Client: What is the target, and where does the binder sit?

Consultant: It is archaeal elongation factor 1-beta, a translation factor. A nanobody covers its exposed strands and C-terminal tail, where hydrophobic side chains lie among charged ones.

Client: Here is the target: MGDVIVLIRVMPEDVGTDIEAIREEVKKRIPEGVRLRGLETKDIAFGLKAINVVVQMKDGAGGPDAVQQSFEKIPHVQSAEIMDMGLL

And the starting nanobody, numbered sequentially rather than by an antibody scheme: QVQLVESGGGLVQAGGSLRLSCAASGRDTDNLVFGWFRQAPGKEREIVGAILPDVDYAYYADSVRGRVTISRDYAQNTVYLQMNSLKPEDTAVYYCAARKLRRGGYRYTEEDFDYWGQGTQVTVSS

Co-folded model of the target and the binder:
């Protein structure tokens, strides 16, 4: 049983959204057994930013979906989408 | 539609260092996962490491961990493999490879990578 590396893109509601608040919520919502490996803000277009999050967890049992769903519930987040999954 | 060209290979003494470059061209290269693979004579091609787009994360195979670093220069559209403390066992053809983002849970293996360079020879003498 190996680990999986998951890239999640978190999109704010609009250009006026407090990106730093979302970044802090992401850090707080990392479940036990999941490691935060990367967190970076990227400009998309017209001032809109995305927050790219990499987490690592053991493969199995739907863990990536649980993290994605937790991020979707962050205030002022429009979406959190799993962009890539890599089994180690 | 994506072209990868490796450079920087050559002959180096054991204990030395070498930096390989992978120049990428084509459409939508900013959103690719890049990997470095190598193939020693008589062996299967194996991953060295991979770097995800737009985040500070890279994966490294256990055989090279601590001795290599993958980095990416978006302005030059180039991915680098810095290799230090080289051993004769590192002698191989090194390949740059890339794939699109996928949520399907694929392994970091050559079957999952779509674009490949021609390879560059690294020879480490004892």
């Amino acid at each position: 049983m190996g680990d999986v590396i998951v890239l999640i893109r978190v999109m704010p509601e609009d250009v006026g959204t407090d990106i730093e608040a979302i970044r802090e919520e992401v850090k707080k919502r990392i479940p036990e057994g999941v490691r935060l490996r990367g967190l970076e803000t990227k400009d998309i277009a017209f001032g809109l930013k995305a927050i790219n999050v990499v987490v690592q967890m053991k493969d199995g049992a739907g863990g990536p979906d649980a993290v994605q769903q937790s991020f979707e519930k962050i205030p002022h987040v429009q979406s959190a989408e799993i962009m890539d999954m890599g089994l180690l | 539609q994506v072209q990868l060209v490796e450079s920087g290979g050559g002959l180096v003494q054991a204990g030395g260092s070498l930096r390989l470059s992978c120049a990428a061209s084509g459409r939508d290269t900013d959103n690719l996962v890049f990997g470095w693979f190598r193939q020693a004579p008589g062996k299967e091609r194996e991953i060295v490491g991979a770097i995800l787009p737009d985040v500070d994360y890279a994966y490294y195979a256990d055989s090279v961990r601590g001795r290599v670093t993958i980095s990416r220069d978006y302005a030059q559209n180039t991915v680098y493999l810095q290799m230090n403390s080289l051993k004769p066992e590192d002698t191989a053809v090194y390949y740059c490879a890339a794939r699109k983002l996928r949520r399907g849970g694929y392994r970091y293996t050559e079957e999952d990578f779509d674009y490949w360079g021609q390879g560059t020879q690294v020879t480490v003498s004892s």

Consultant: Every structure and binding effect I describe, however plausible, is computed rather than measured.

Client: In the nanobody's CDR2, D54 forms a salt bridge with target K42 and a backbone hydrogen bond to target N52. Assuming D54G were built, would it beat the starting design?

Consultant: Most likely, yes, so it carries forward. The salt bridge goes, while the backbone bond stays. Perhaps the bridge never repaid the cost of placing an acid near target E40.

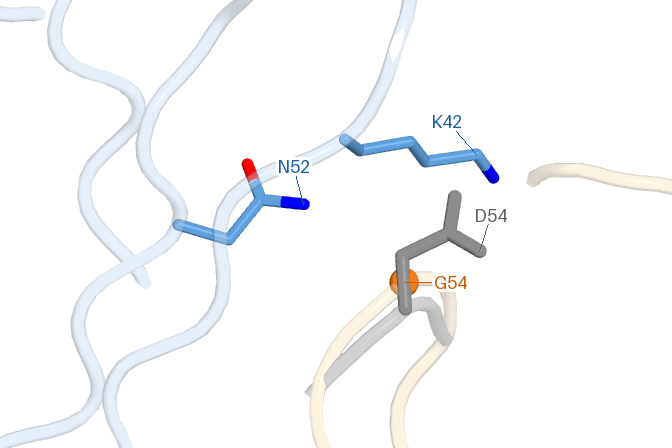
D54G beside target K42 and N52, with the old side chain gray, the new one orange and target residues blue. The close-ups each come from a single predicted structure, whose polar contacts are dashed; a bond that most other predictions lack is treated as absent in the text.

Client: In CDR3, G105 grazes target M85 and L87, and D112 has no lasting contact. Would G105P+D112E be a gain or a loss?

Consultant: A predicted gain, and both edits stay. P105 nestles against those two residues, and binder R103 gains a backbone bond with target M85. E112 makes no lasting contact. Proline may fill space and stiffen the loop, though the edits' contributions cannot be separated.

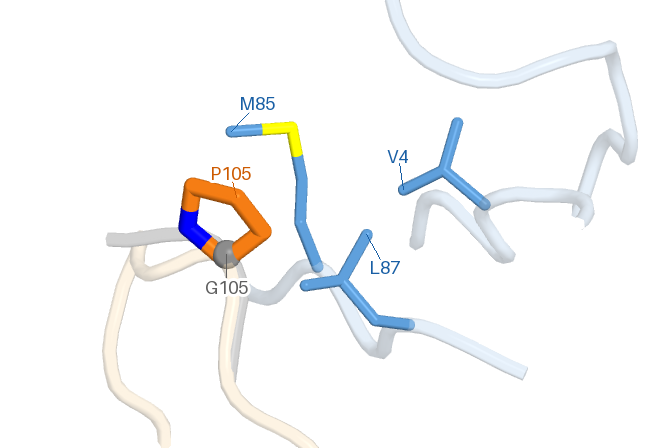
G105P with target V4, M85 and L87.

Client: L32 in CDR1 stays clear of the target. Would you expect L32Y to destabilise the complex?

Consultant: No, stability likely stays the same, and the edit is dropped. Tyrosine also fails to engage the target.

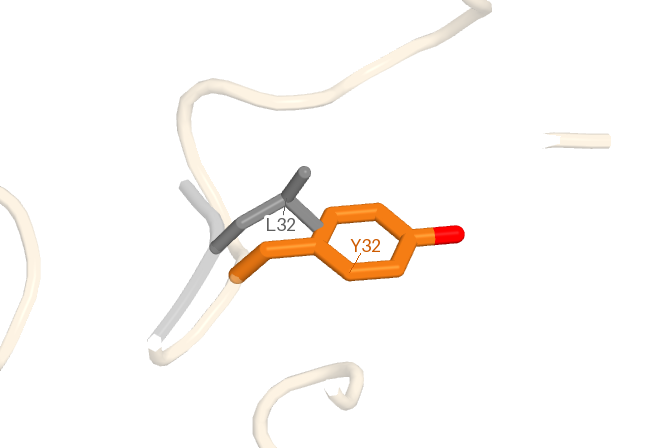
L32Y, with no target residue close enough to draw.

Client: G54 bonds to target N52. R103 pairs with target D65, leans on I82 and bonds to M85's backbone. Tell me whether G54A+R103Y binds better or worse than the best design so far.

Consultant: Worse, in the prediction. A54 and binder V55 touch target N52, and Y103 lies against target I82 and M85, but the salt bridge and both backbone bonds disappear. Nonpolar contact seems a poor replacement, though either edit could be responsible.

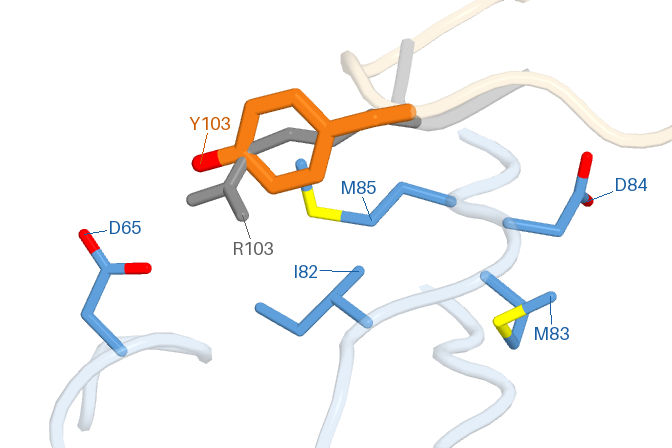
R103Y with target D65, I82 and M85.

Client: L101 rests against target M83 and D84. Is L101N better, worse or the same?

Consultant: Predicted to be worse. Asparagine still reaches target D84 but loses M83, whose sulfur-bearing, nonpolar side chain probably prefers leucine to a polar amide.

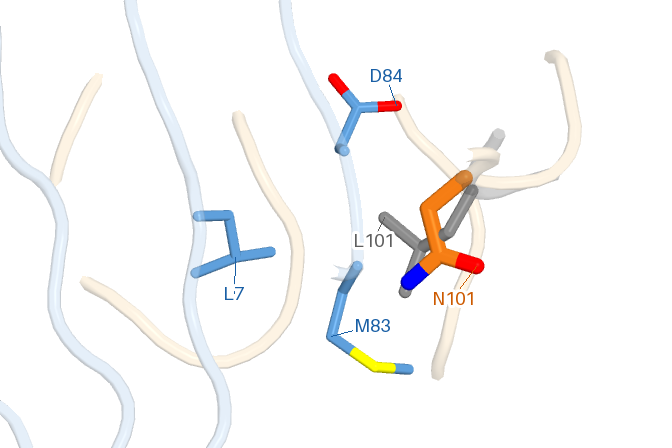
L101N with target L7, M83 and D84.

Client: L52 contacts target V54. If we introduced L52F, should we expect improvement?

Consultant: No, expect a steep decline. The ring leaves target V54 for I5, L7 and D84. It touches more residues, but its bulk probably spoils the fit.

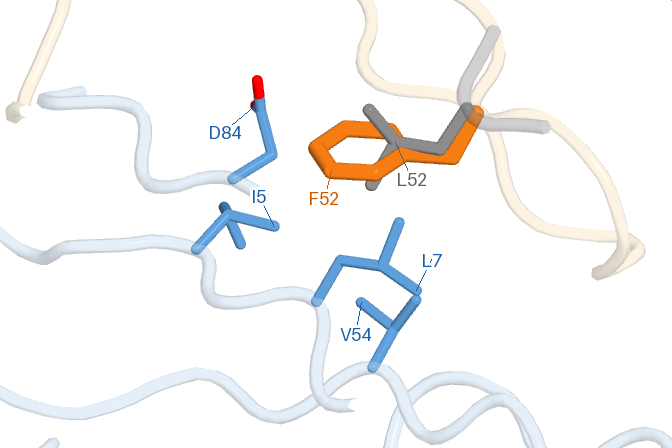
L52F with target I5, L7, V54 and D84.

Client: T29 in CDR1 has no stable contact. Would a T29I variant beat the best design so far?

Consultant: Probably not; they would be even, so T29 stays. Isoleucine finds no partner either. Binder D56 comes near the like-charged target E40, without apparent cost.

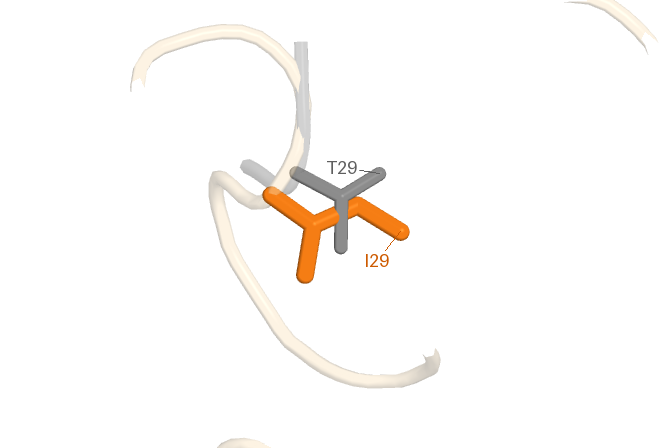
T29I, with no target residue within drawing range.

Client: Back to G54 and its backbone bond to target N52: would G54K be a gain or a loss?

Consultant: Neither is predicted, so glycine remains. Lysine keeps the bond and lies along target K42, while binder V55 trades target E40 for N52. A flexible side chain seems tolerable here, suggesting that the earlier gain came from shedding the acid.

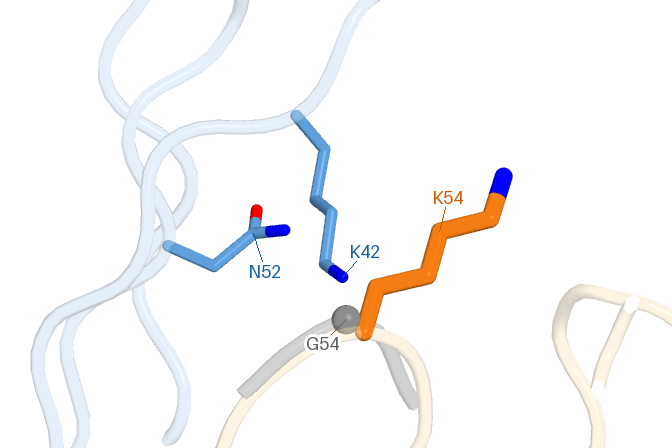
G54K with target K42 and N52.

Client: R102's backbone bonds to target D84, and P105 sits against target M85 and L87. Would you expect R102A+P105L to destabilise the complex?

Consultant: Yes, it is likely destabilised. A102 keeps its bond and adds one with target M83's backbone, and L105 also reaches target V4. However, binder R103 loses its bond with target M85. Without proline the loop may be looser, but the missing arginine could also matter.

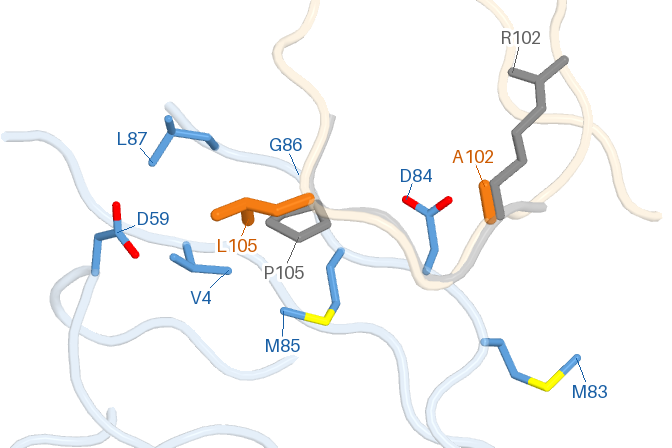
R102A+P105L with target V4, M83, D84, M85 and L87.

Client: R99 forms a salt bridge with target D84. Tell me whether R99Y leaves binding better or worse.

Consultant: Far worse, as modelled. Tyrosine touches and hydrogen-bonds to target D84, but the charge pairing is gone, as is binder R102's bond to it. This aspartate appears to need a positive partner.

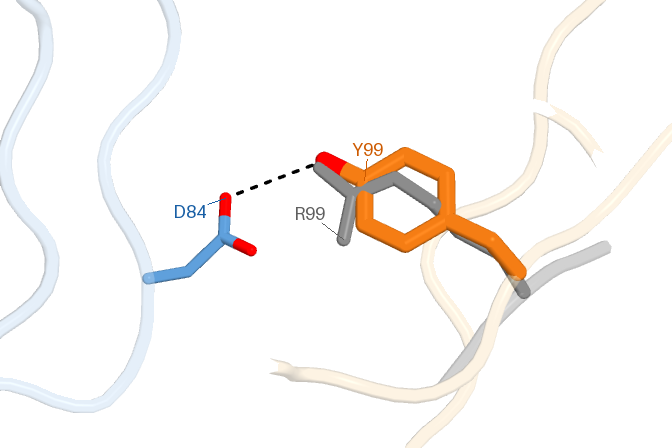
R99Y with target D84.

Client: L52 meets target V54, and L101 meets target M83 and D84. Is L52R+L101I better, worse or the same?

Consultant: Much worse by prediction, with no reliable placement of the binder, so I cannot describe new contacts. A charge against hydrophobic surface is a plausible cause, though isoleucine's branching may contribute.

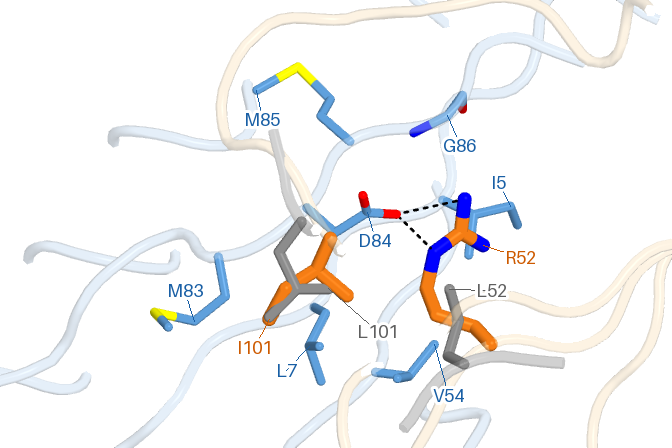
L52R+L101I with target V54, M83 and D84.

Client: V55 lies against target G38, E40 and V54, and R102's backbone bonds to target D84. With V55W+R102M, should we expect improvement?

Consultant: No, expect a large decline. Again the binder's position is uncertain. Tryptophan may be too big where valine fits closely against the strand, but I cannot clear R102M.

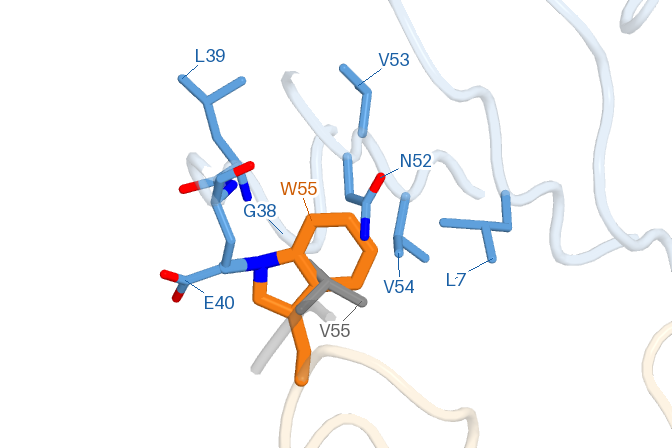
V55W with target G38, E40 and V54.

Client: G54 bonds to target N52, and R107 rests on target L87. Assuming G54L+R107T were built, would it beat the best design so far?

Consultant: Probably not; it would fall far short. L54 and binder V55 touch target N52, but the backbone bond is lost, and T107 only brushes target L87. Both losses may count, as threonine lacks arginine's long hydrocarbon stem.

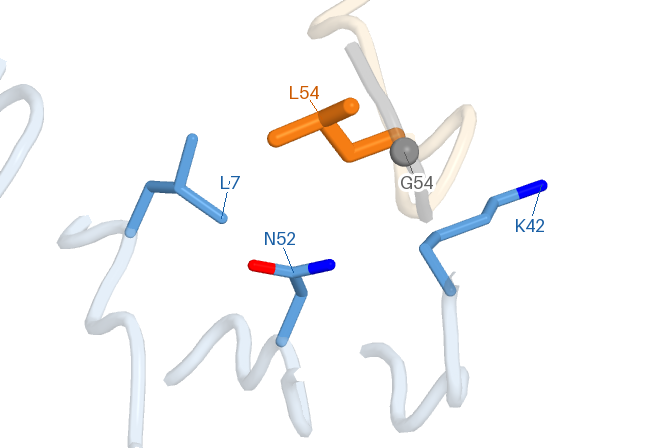
G54L with target L7, K42 and N52.

Client: Y106 pairs its backbone with those of target M85 and L87. Would Y106N be a gain or a loss?

Consultant: Neither, computationally, so tyrosine stays. Asparagine keeps the pairing and adds hydrogen bonds to target D84 and M85's backbone. The main chain seems to do the essential work.

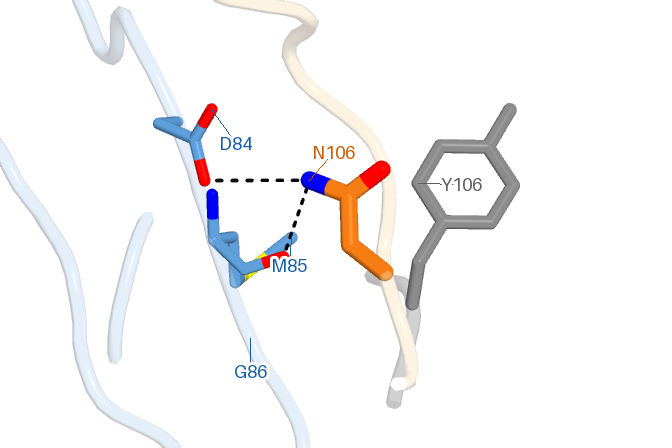
Y106N with target D84, M85 and G86.

Client: D56 only skims target R37 and E40. Would you expect D56S to destabilise the complex?

Consultant: No, stability is likely unchanged, and D56 is kept. Serine bonds to target E40 through both backbone and side chain. Exposed bonds may simply replace those with water.

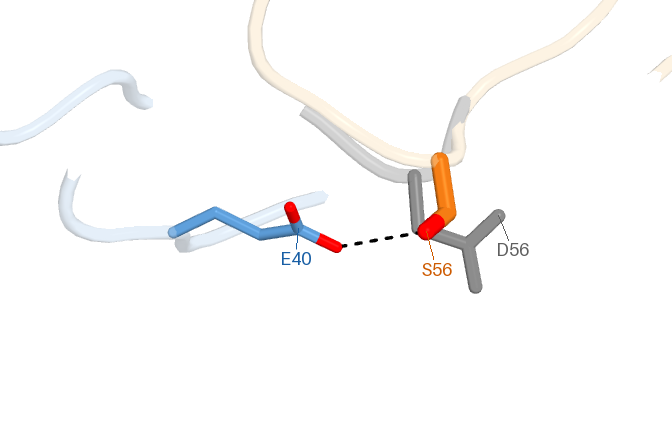
D56S with target E40.

Client: G104 has marginal contact with target M85. Tell me whether G104E leaves binding better or worse.

Consultant: Better, in the prediction, and it joins the best design so far. Glutamate itself hardly meets the target. Binder Y106 now hydrogen-bonds to target D84 and presses against D84 and M85, while binder R102 and R103 lose their backbone bonds to those residues, respectively. The loop may settle differently, but the contacts leave the cause unclear.

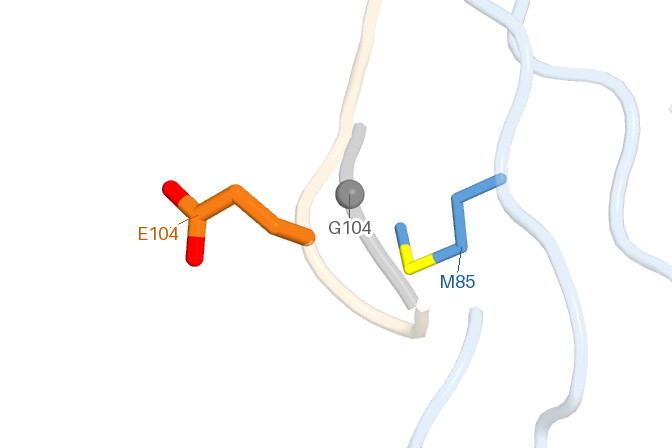
G104E with target M85.

Client: L101 contacts target M83 and D84, and Y108 covers target G86 and L88. Is L101F+Y108F better, worse or the same?

Consultant: Predicted to be far worse. Both keep their partners, and F101 adds target L7. Binder R102's backbone bond shifts from target M83 to D84, and binder R107 loses a bond to target L88's backbone. The larger residue at 101 may displace the loop, or Y108's hydroxyl may matter.

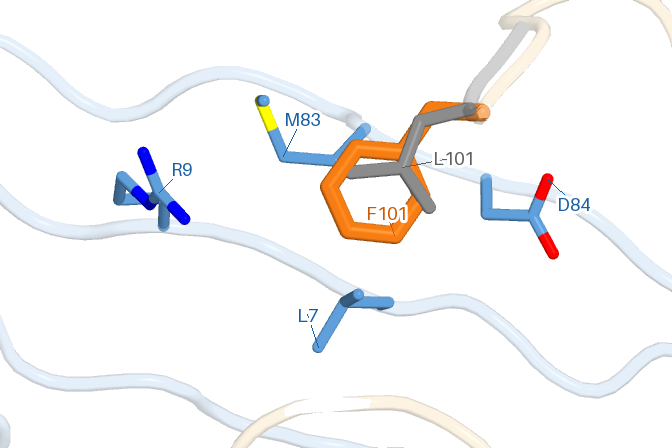
L101F with target L7, R9, M83 and D84.

Client: Y57 spans target I5, R37 and V54. If we introduced Y57L, should we expect improvement?

Consultant: No, expect a sharp decline. Leucine no longer reaches target I5, and binder G54 and R107 lose their bonds to target N52 and L88. Binder N31 gains a bond to target R9, and binder V55 touches target N52, without compensating. The broad ring probably seats the whole interface.

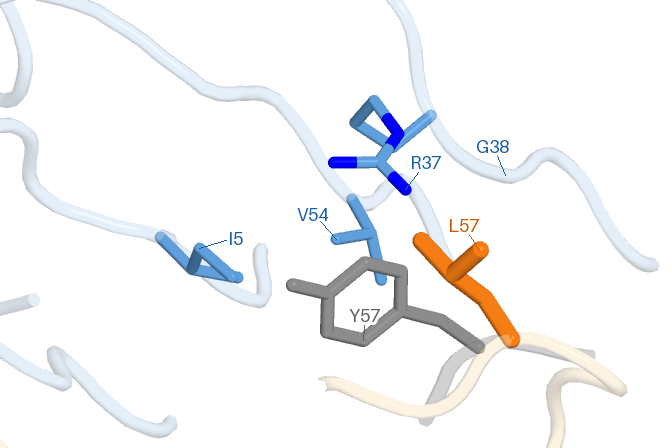
Y57L with target I5, R37 and V54.

Client: D30 in CDR1 has no persistent contact. Would a D30Q variant beat the best design so far?

Consultant: Probably not; they would be level, so D30 stays. Glutamine does not engage the target either.

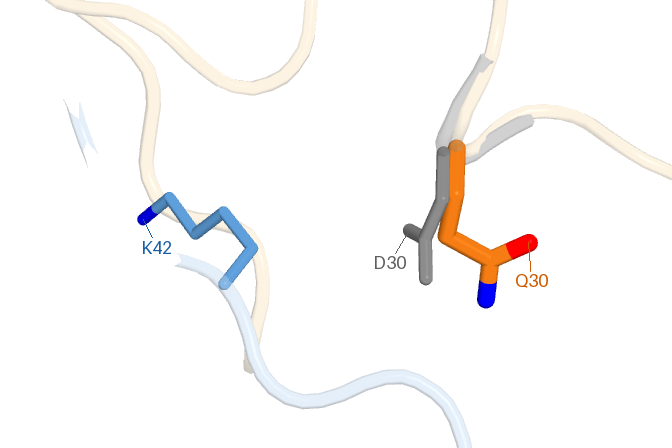
D30Q with target K42.

Client: Which design comes out best overall?

Consultant: D54G+G104E+G105P+D112E, with a confidently modelled interface and far better predicted binding than the start: QVQLVESGGGLVQAGGSLRLSCAASGRDTDNLVFGWFRQAPGKEREIVGAILPGVDYAYYADSVRGRVTISRDYAQNTVYLQMNSLKPEDTAVYYCAARKLRREPYRYTEEEFDYWGQGTQVTVSS

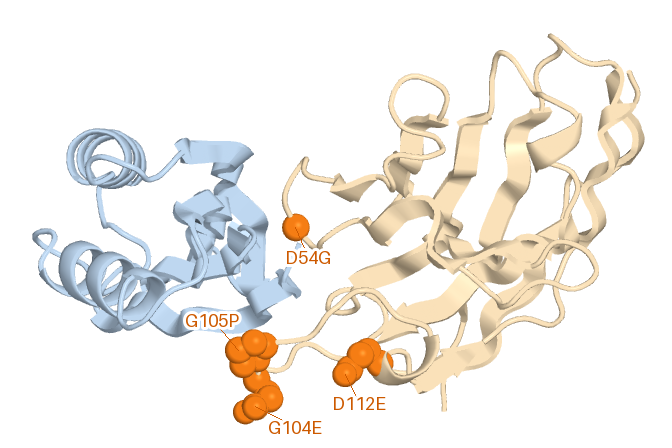
The final complex, with the target pale blue, the binder pale orange and side chains that differ from the start as orange spheres.

Client: So what does this target want from a binder?

Consultant: The predictions favor a CDR3 that pairs its backbone with the target's C-terminal strand, with arginine at binder 99 facing target D84 and leucine at 101 against target M83. In CDR2, they favor leucine at 52 against target V54, a broad aromatic at 57 reaching target I5, and glycine or lysine at 54, with the backbone bond to target N52 intact.

Glutamate at binder 104 is favored too, apparently indirectly. Proline at 105, compact V55 and the arginines at 103 and 107 look worth keeping, though that evidence comes from paired edits. Binder positions 29, 30, 32, 56 and 106 tolerate the substitutions tried.

The predictions argue against extra bulk at binder 52, a polar residue at 101, a smaller one at 57, or losing the charge at 99. Added contacts alone are a poor guide when they come at the expense of the existing fit.